# Designing a minibinder for a bacterial DUF5615 protein

A phenylalanine on a helix marks this site on a bacterial DUF5615 domain-containing protein, with strands and several arginines nearby. Facing it is an 88-residue helical minibinder. All structures and binding effects here come from computer prediction, not laboratory measurement.

Target: MNFFSDHDVYGQTIKFLHAHGHSVTRAQDVGLADAEDLEILRHATNHNLILLTRDSDFGILVFQQQEYSRGVIFLRVHPITLHAVHQQLLRVLAELTEAELYRSFITVESTRYRLRKLP

Starting binder: MSERERRRNEQTQRLLVIFAEIAERIRRIGSPRLRRQYKKFKELLAYVIIDDDNEEELARLERYASRPGQVDELRRFARRIRAVVDAQ

Backbone model:
């Protein structure tokens, strides 16, 4: 799958996704290293990319702006929970198709994930 | 759109109104300690808003508002948020 990560997603997560056959474009790779959250969200939307983020503010923006990328994966992760959260991320990518991720907001935690359909 | 989805979207919009009120309140707070209380409370509310099953997040928000030393306004916000979540 093709992902777009904001500047706060851990490099270990990006390496993890690459090792599992996924493509990740980072905000800093497209000149958005210092961009506002709304600009990052609009880039993902305009390029039909699934947004990866650790920032709950993207959740707020998605519901406020009613702008939709292909989907948002929100990682509730800290350095000590990386392994556990990455296992749940694998479950998301194994259990859901790209079509099922479409217009979905997915919260990924150390012990579970939850999906919410975007309006 | 299903009835469940419509109700959830309505709940979300009502919670976003409260979120905006808190954000505006923060802009007027000069005390670093008080600003920190409101910022943390707003973060907890963000989790209530974005989570599909938000009871656990709401309970965390309520516990935070009830800690000794928290301003009464946080408890009032927490009660409003609970009312929104519990409404049909």
């Amino acid at each position: 799958m093709n992902f777009f990560s904001d500047h706060d997603v851990y490099g270990q997560t990006i390496k993890f996704l690459h090792a599992h056959g996924h493509s990740v474009t980072r905000a800093q790779d497209v000149g958005l290293a210092d961009a506002e959250d709304l600009e990052i969200l609009r880039h993902a939307t305009n390029h039909n990319l699934i947004l990866l983020t650790r920032d709950s503010d993207f959740g707020i923006l998605v519901f406020q702006q009613q702008e939709y990328s292909r989907g948002v994966i929100f990682l509730r992760v800290h350095p000590i929970t990386l392994h556990a959260v990455h296992q749940q991320l694998l479950r998301v990518l194994a259990e859901l198709t790209e079509a099922e991720l479409y217009r979905s907001f997915i919260t990924v935690e150390s012990t579970r994930y939850r999906l919410r359909k975007l309006p | 759109m299903s009835e469940r989805e419509r109700r959830r979207n309505e709940q979300t919009q009502r919670l976003l109104v409260i979120f905006a009120e808190i954000a505006e309140r923060i802009r007027r707070i000069g005390s670093p300690r008080l600003r920190r209380q409101y910022k943390k409370f707003k973060e907890l509310l963000a989790y209530v808003i974005i989570d599909d099953d938000n009871e656990e997040e709401l309970a965390r928000l309520e516990r935070y508002a009830s800690r000794p030393g928290q301003v009464d306004e946080l408890r009032r916000f927490a009660r409003r948020i609970r009312a929104v979540v519990d409404a049909q």

Each mutant is made from, and compared with, the working design, meaning the best so far. Substitutions are always in the binder, and target residues are labelled as such.

## Helix 1 and the charged rim

In binder helix 1, R8 lies against the like-charged target R116, and F19 rests on target I60. If R8Y+F19I were built, would it outbind the working design?

Prediction: Probably not; it falls short. Y8 makes a backbone hydrogen bond with target R116 and I19 still reaches target I60, but binder L16 loses that isoleucine. Looser helix packing may be responsible, though neither substitution is tested alone.

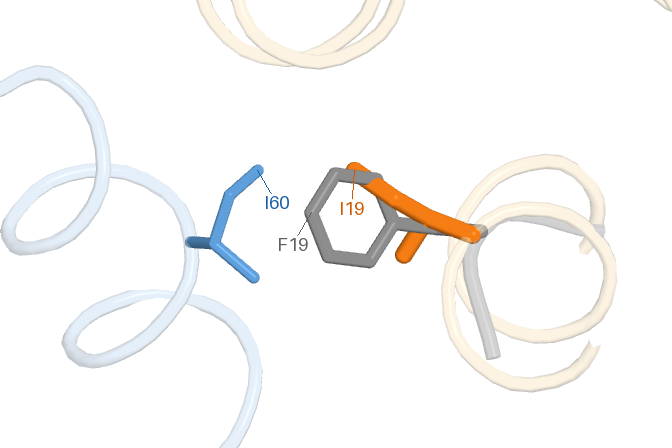
F19I beside target I60, with the old side chain gray, the new one orange and target residues blue. Throughout, dashed lines are the polar contacts of just the one model drawn; the text follows the consensus of the predictions, so the two can differ.

R60, in binder helix 3, sits near another positive charge, target R76. Would you expect R60E to loosen the binder's hold?

Prediction: No, the hold is about the same. E60 finds no lasting partner, suggesting that this position is too peripheral for its charge to matter much.

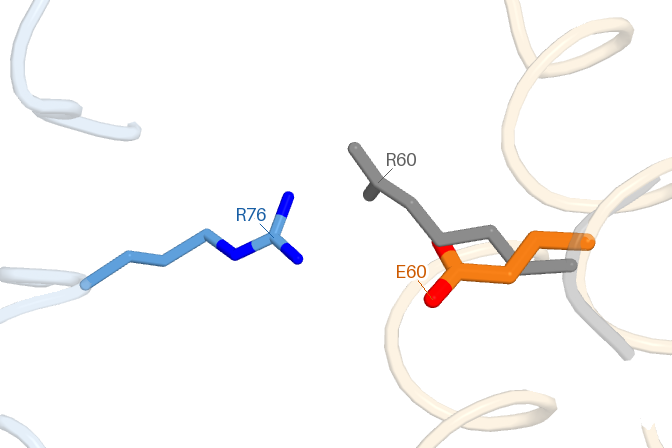
R60E with target R76.

Binder E57, also in helix 3, forms salt bridges with target R76 and R114 but lies near the acidic target E109. How does E57Y affect binding?

Prediction: Neutrally. Y57 lies against target R76 and hydrogen-bonds to it and to target E109, apparently making up for the lost bridges.

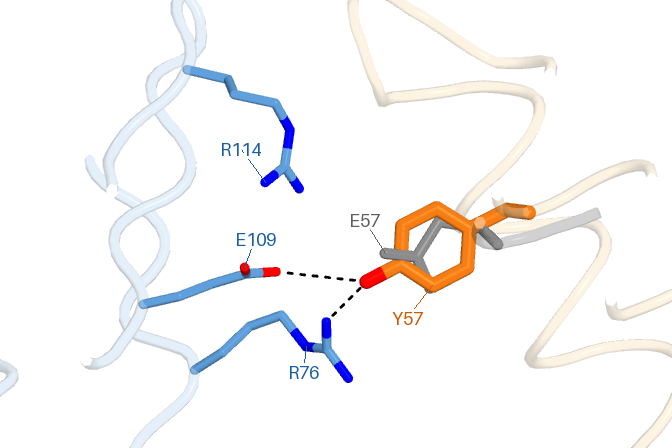
E57Y with target R76, E109 and R114.

Binder L16, in helix 1, touches target I60, F63 and Q64. D51, in helix 2, pairs with target R114 close to target E109. Is L16Q+D51Y a worse binder than the working design?

Prediction: Yes, it is worse. Y51 rests on target T107 and R114 and hydrogen-bonds to target E109 and R114, while Q16 keeps only target Q64. Lost hydrophobic contact is a plausible cause, but this pair cannot separate the effects.

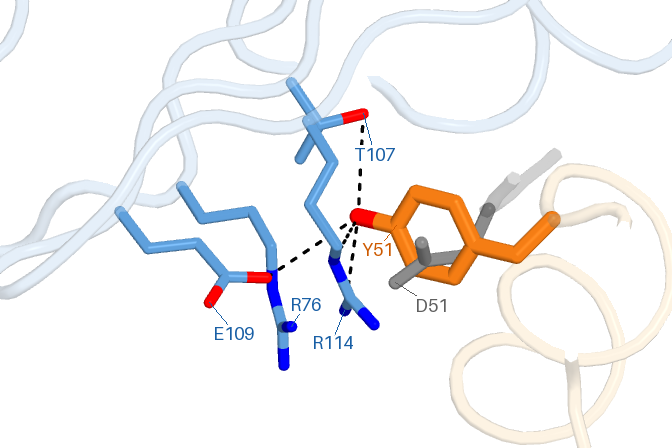
D51Y with target R76, T107, E109 and R114.

Binder Y47, in helix 2, lies over target F74 and R76. Does Y47D leave binding better or worse?

Prediction: Neither; it looks about equal. D47 and binder D51 both form salt bridges to target R76, which may compensate for the missing ring.

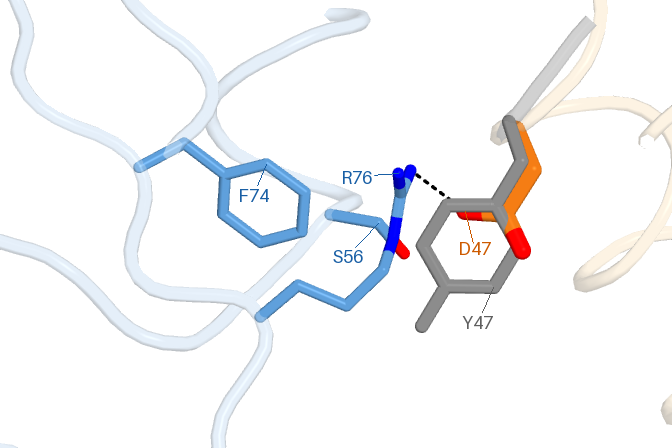
Y47D with target S56, F74 and R76.

## The hydrophobic patch

Binder T12, in helix 1, touches target F63 and hydrogen-bonds to target R116. I50, in helix 2, nestles among target G59, F63, F74 and F105. Would T12R+I50V bind more weakly or more strongly?

Prediction: Far more weakly, with no reliable binding position. Arginine could repel target R116, and valine could underfill the aromatic pocket; either or both may contribute.

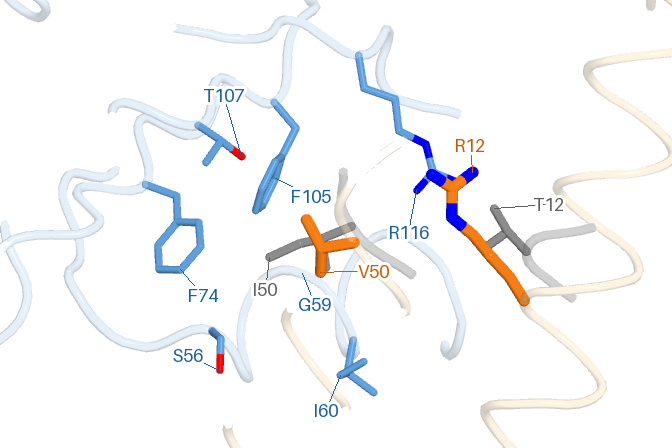
T12R+I50V with target residues including G59, F74, F105 and R116.

Binder I50 occupies that pocket, while R60 neighbours target R76. Supposing I50R+R60S were made, would it beat the working design?

Prediction: Probably not; it falls far short, and no dependable complex emerges. Since position 60 tolerated a charge reversal, the likelier cause is a charge forced among phenylalanines at position 50.

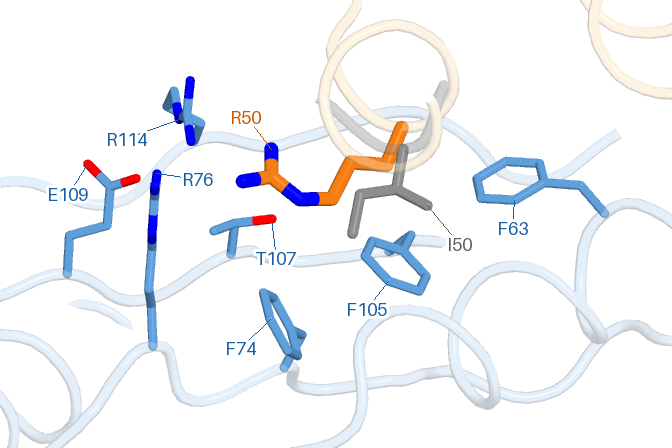
I50R with target residues including F63, F74 and F105.

Binder R8 leans on target R116, and A46, in helix 2, touches target I60. Should R8A+A46Y weaken the grip?

Prediction: No, it is essentially unchanged. A8 only grazes target R116. Y46 spreads across target S56, G59, I60 and F74, but binder I50 loses target G59 and F74, so the ring may simply take over its neighbour's contacts.

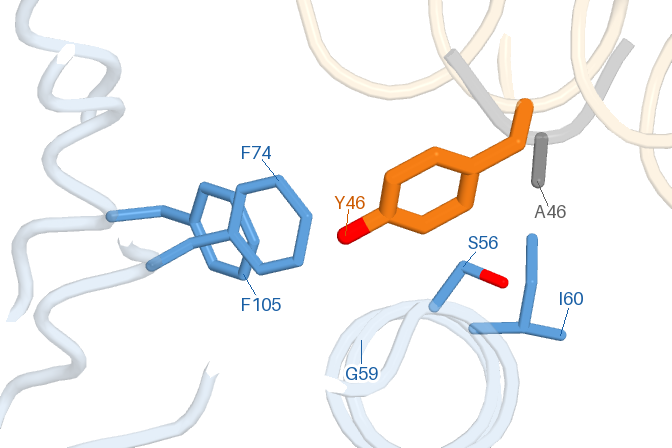
A46Y with target S56, G59, I60, F74 and F105.

## The edges of the site

Binder D51 bridges to target R114, beside target E109. What is the effect of D51Y alone?

Prediction: Neutral. Y51 hydrogen-bonds to target R76, E109 and R114 and rests on target T107, while binder E57 loses its bridge to target R76. This apparently even trade points to L16Q as the liability in the earlier pair.

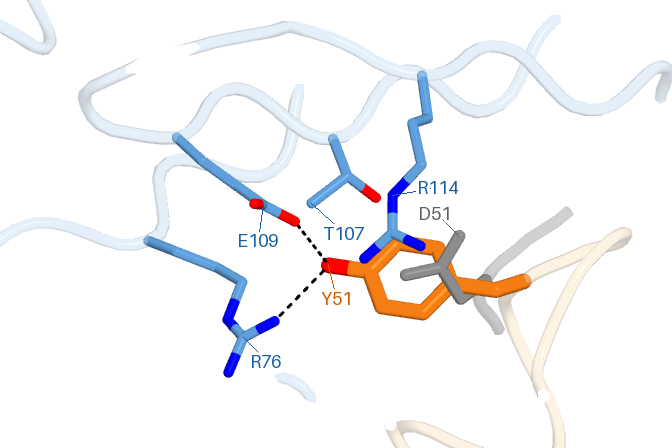
D51Y with target R76, T107, E109 and R114.

Binder E56, in helix 3, forms a salt bridge with target R112. Is the E56D mutant worse at binding?

Prediction: No, it is equivalent. The shorter acid holds no steady contact, so this bridge probably contributes little.

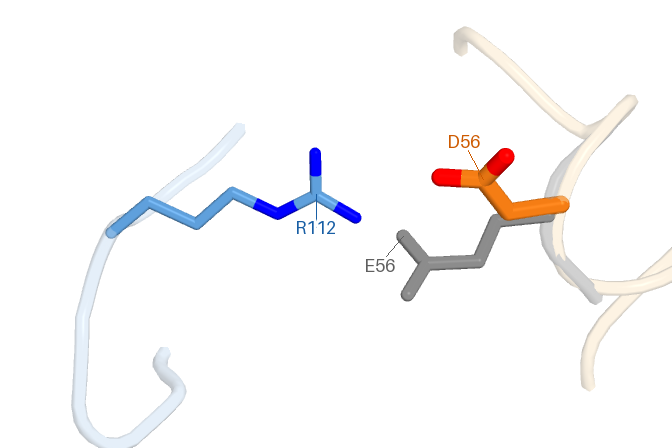
E56D with target R112.

Binder N9, in helix 1, rests against target P119. Is binding better or worse with N9Q?

Prediction: Better, and N9Q joins the working design. Q9 only brushes target F63, R116 and P119. Binder Q13 gains a hydrogen bond to the backbone of target F63, while binder T12 and L16 lose contact with that residue. The helix may settle differently, but the contacts do not clearly explain the gain.

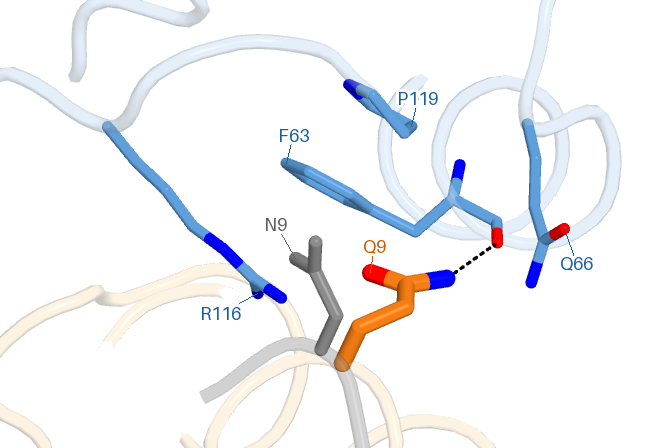
N9Q with target F63, Q66, R116 and P119.

Binder L16 now touches target I60 and Q64. Would L16T make binding weaker or stronger?

Prediction: Much weaker, most likely; the binder has no trustworthy placement. Together with L16Q, this suggests a need for leucine's nonpolar bulk. Threonine also suits helices less well.

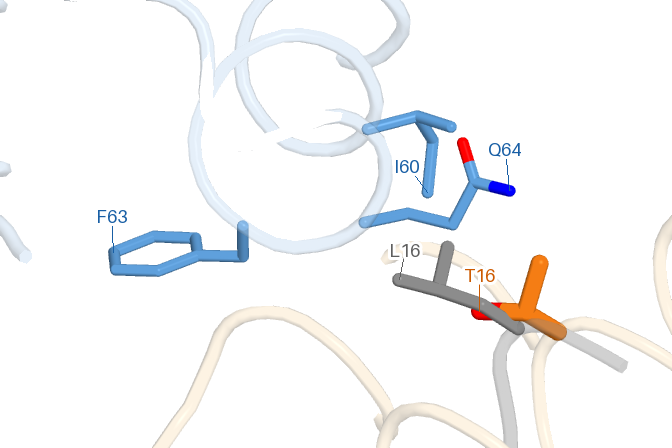
L16T with target I60, F63 and Q64.

## Helix 2 and the adjoining loop

Binder D51 lies against target R114 and forms a salt bridge with it. If D51V were built, would it surpass the working design?

Prediction: Probably not; it falls far short, without a credible bound arrangement. Valine cannot make the bridge, but tyrosine was tolerated earlier, so lost charge alone is an incomplete explanation.

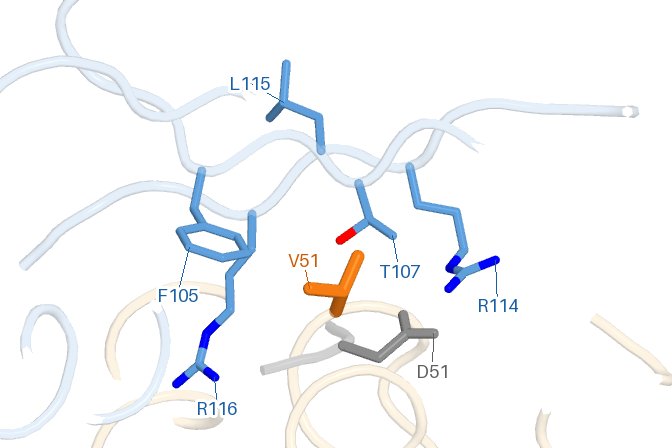
D51V overlaid on the earlier design's pose, with target residues including T107, R114 and R116.

Binder I50 sits among target G59, F63, F74 and F105, and loop residue D52 touches target R116. Would you expect I50M+D52G to loosen the hold?

Prediction: No, it tightens it, and both substitutions enter the working design. M50 keeps the pocket contacts and adds target S56, while G52 scarcely meets target R116. Binder T12 and L16 regain target F63, and binder K42 pairs with target D57. Flexible methionine may fit the pocket better, or glycine may relax the loop; the credit cannot be divided.

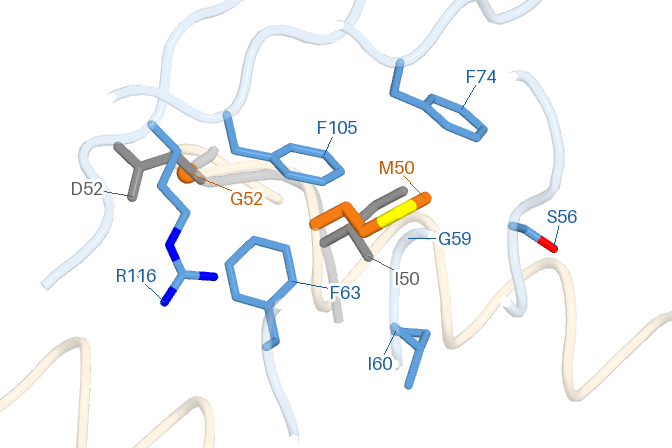
I50M+D52G with target S56, G59, I60, F63, F74, F105 and R116.

Binder A46 touches target I60, and D51 still pairs with target R114. How would you characterise A46D+D51E?

Prediction: Strongly unfavourable, with no convincing docked structure. Aspartate puts a charge against hydrophobic target I60, which seems more disruptive than lengthening the acid at 51, although neither is isolated.

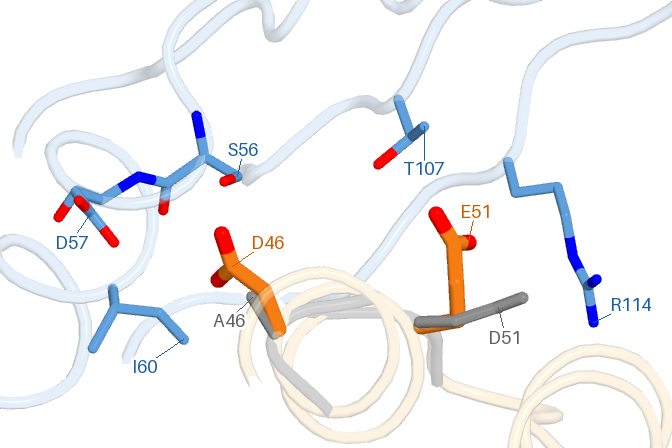
A46D+D51E overlaid on the earlier design's pose, with target S56, D57, I60, T107 and R114.

Binder I49, in helix 2, contacts target I60 and makes a backbone hydrogen bond with target R116. Does I49V bind worse than the working design?

Prediction: No, about equally. V49 keeps both interactions and also touches target F63, so a slightly smaller hydrophobic residue seems sufficient.

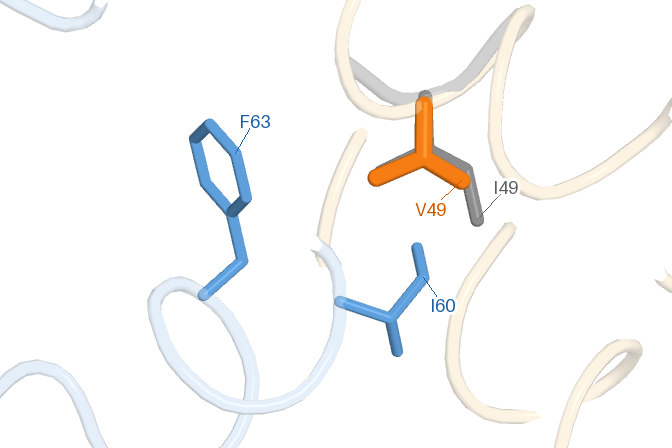
I49V with target I60 and F63.

Binder D51, now flanked by M50 and G52, retains its bridge to target R114. Does D51V leave this design binding better or worse?

Prediction: Better, and the working design takes it up. V51 sits against target T107 and R114, and binder I49 gains target F63. The same substitution was very damaging before I50M+D52G, so those neighbours presumably let valine settle where it previously could not.

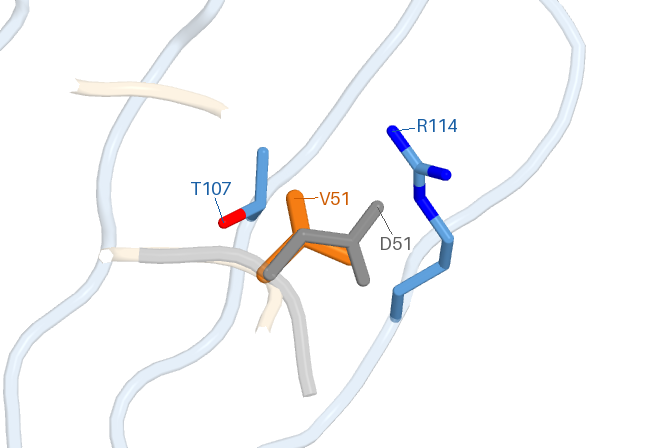
D51V with target T107 and R114.

Binder Y47 covers target F74 and R76, while M50 contacts target S56, G59, F63, F74 and F105. Would Y47R+M50V be weaker or stronger?

Prediction: Far weaker, most likely. R47 brings positive charge near target R76, and V50 touches target I60 but no longer reaches target S56 or F74. Repulsion and an underfilled pocket may both contribute.

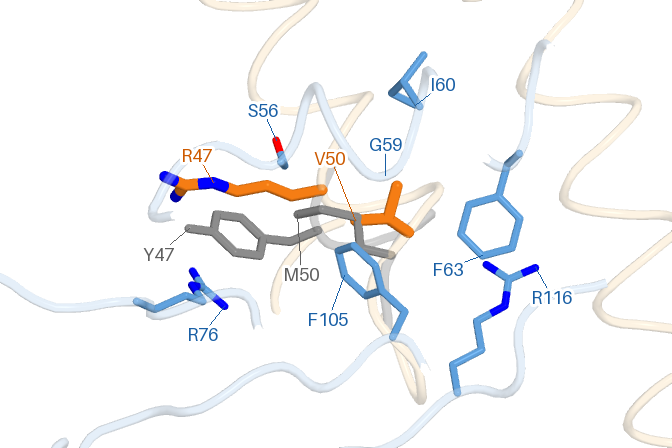
Y47R+M50V with target residues including S56, F63, R76 and F105.

Binder I49 now lies against target I60 and F63, keeping its backbone bond with target R116. Were I49Q made, would it beat the working design?

Prediction: Probably not; it falls far short, and its position on the target is uncertain. Given that valine was tolerated, a polar amide probably suits this hydrophobic surface poorly.

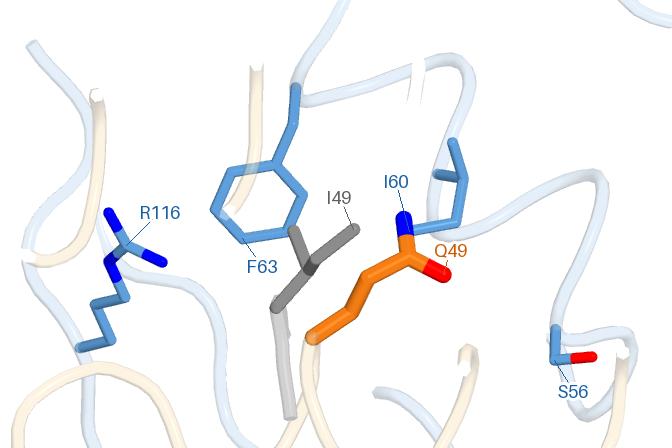
I49Q overlaid on the earlier design's pose, with target S56, I60, F63 and R116.

## The whole interface

The best design carries N9Q+I50M+D51V+D52G. It is predicted to bind far better than the starting binder, with a confidently modelled interface.

Final binder: MSERERRRQEQTQRLLVIFAEIAERIRRIGSPRLRRQYKKFKELLAYVIMVGDNEEELARLERYASRPGQVDELRRFARRIRAVVDAQ

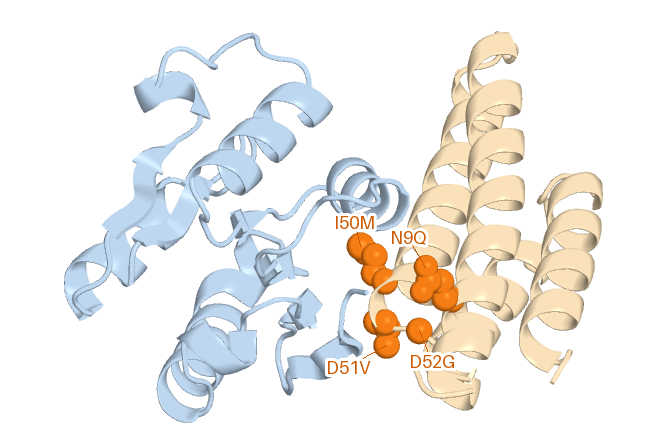
The final complex, with the target pale blue, the binder pale orange and side chains that differ from the start as orange spheres.

The predictions favor a hydrophobic core over target I60, F63, F74 and F105. Binder position 50 fills the aromatic pocket with isoleucine or, alongside G52, methionine. Position 49 takes isoleucine or valine, and position 16 favors leucine. Glutamine is preferred to asparagine at 9, while valine helps at 51 only once M50 and G52 are present.

The rim appears more forgiving: binder positions 56, 57 and 60 accept changes with little predicted effect, and 47 accepts tyrosine or aspartate opposite target R76.

The predictions argue against polar residues at binder positions 16 and 49. Less certainly, because these came in pairs, they also disfavor aspartate at 46, valine or arginine at 50, and arginine at 12 or 47, near the target's own arginines.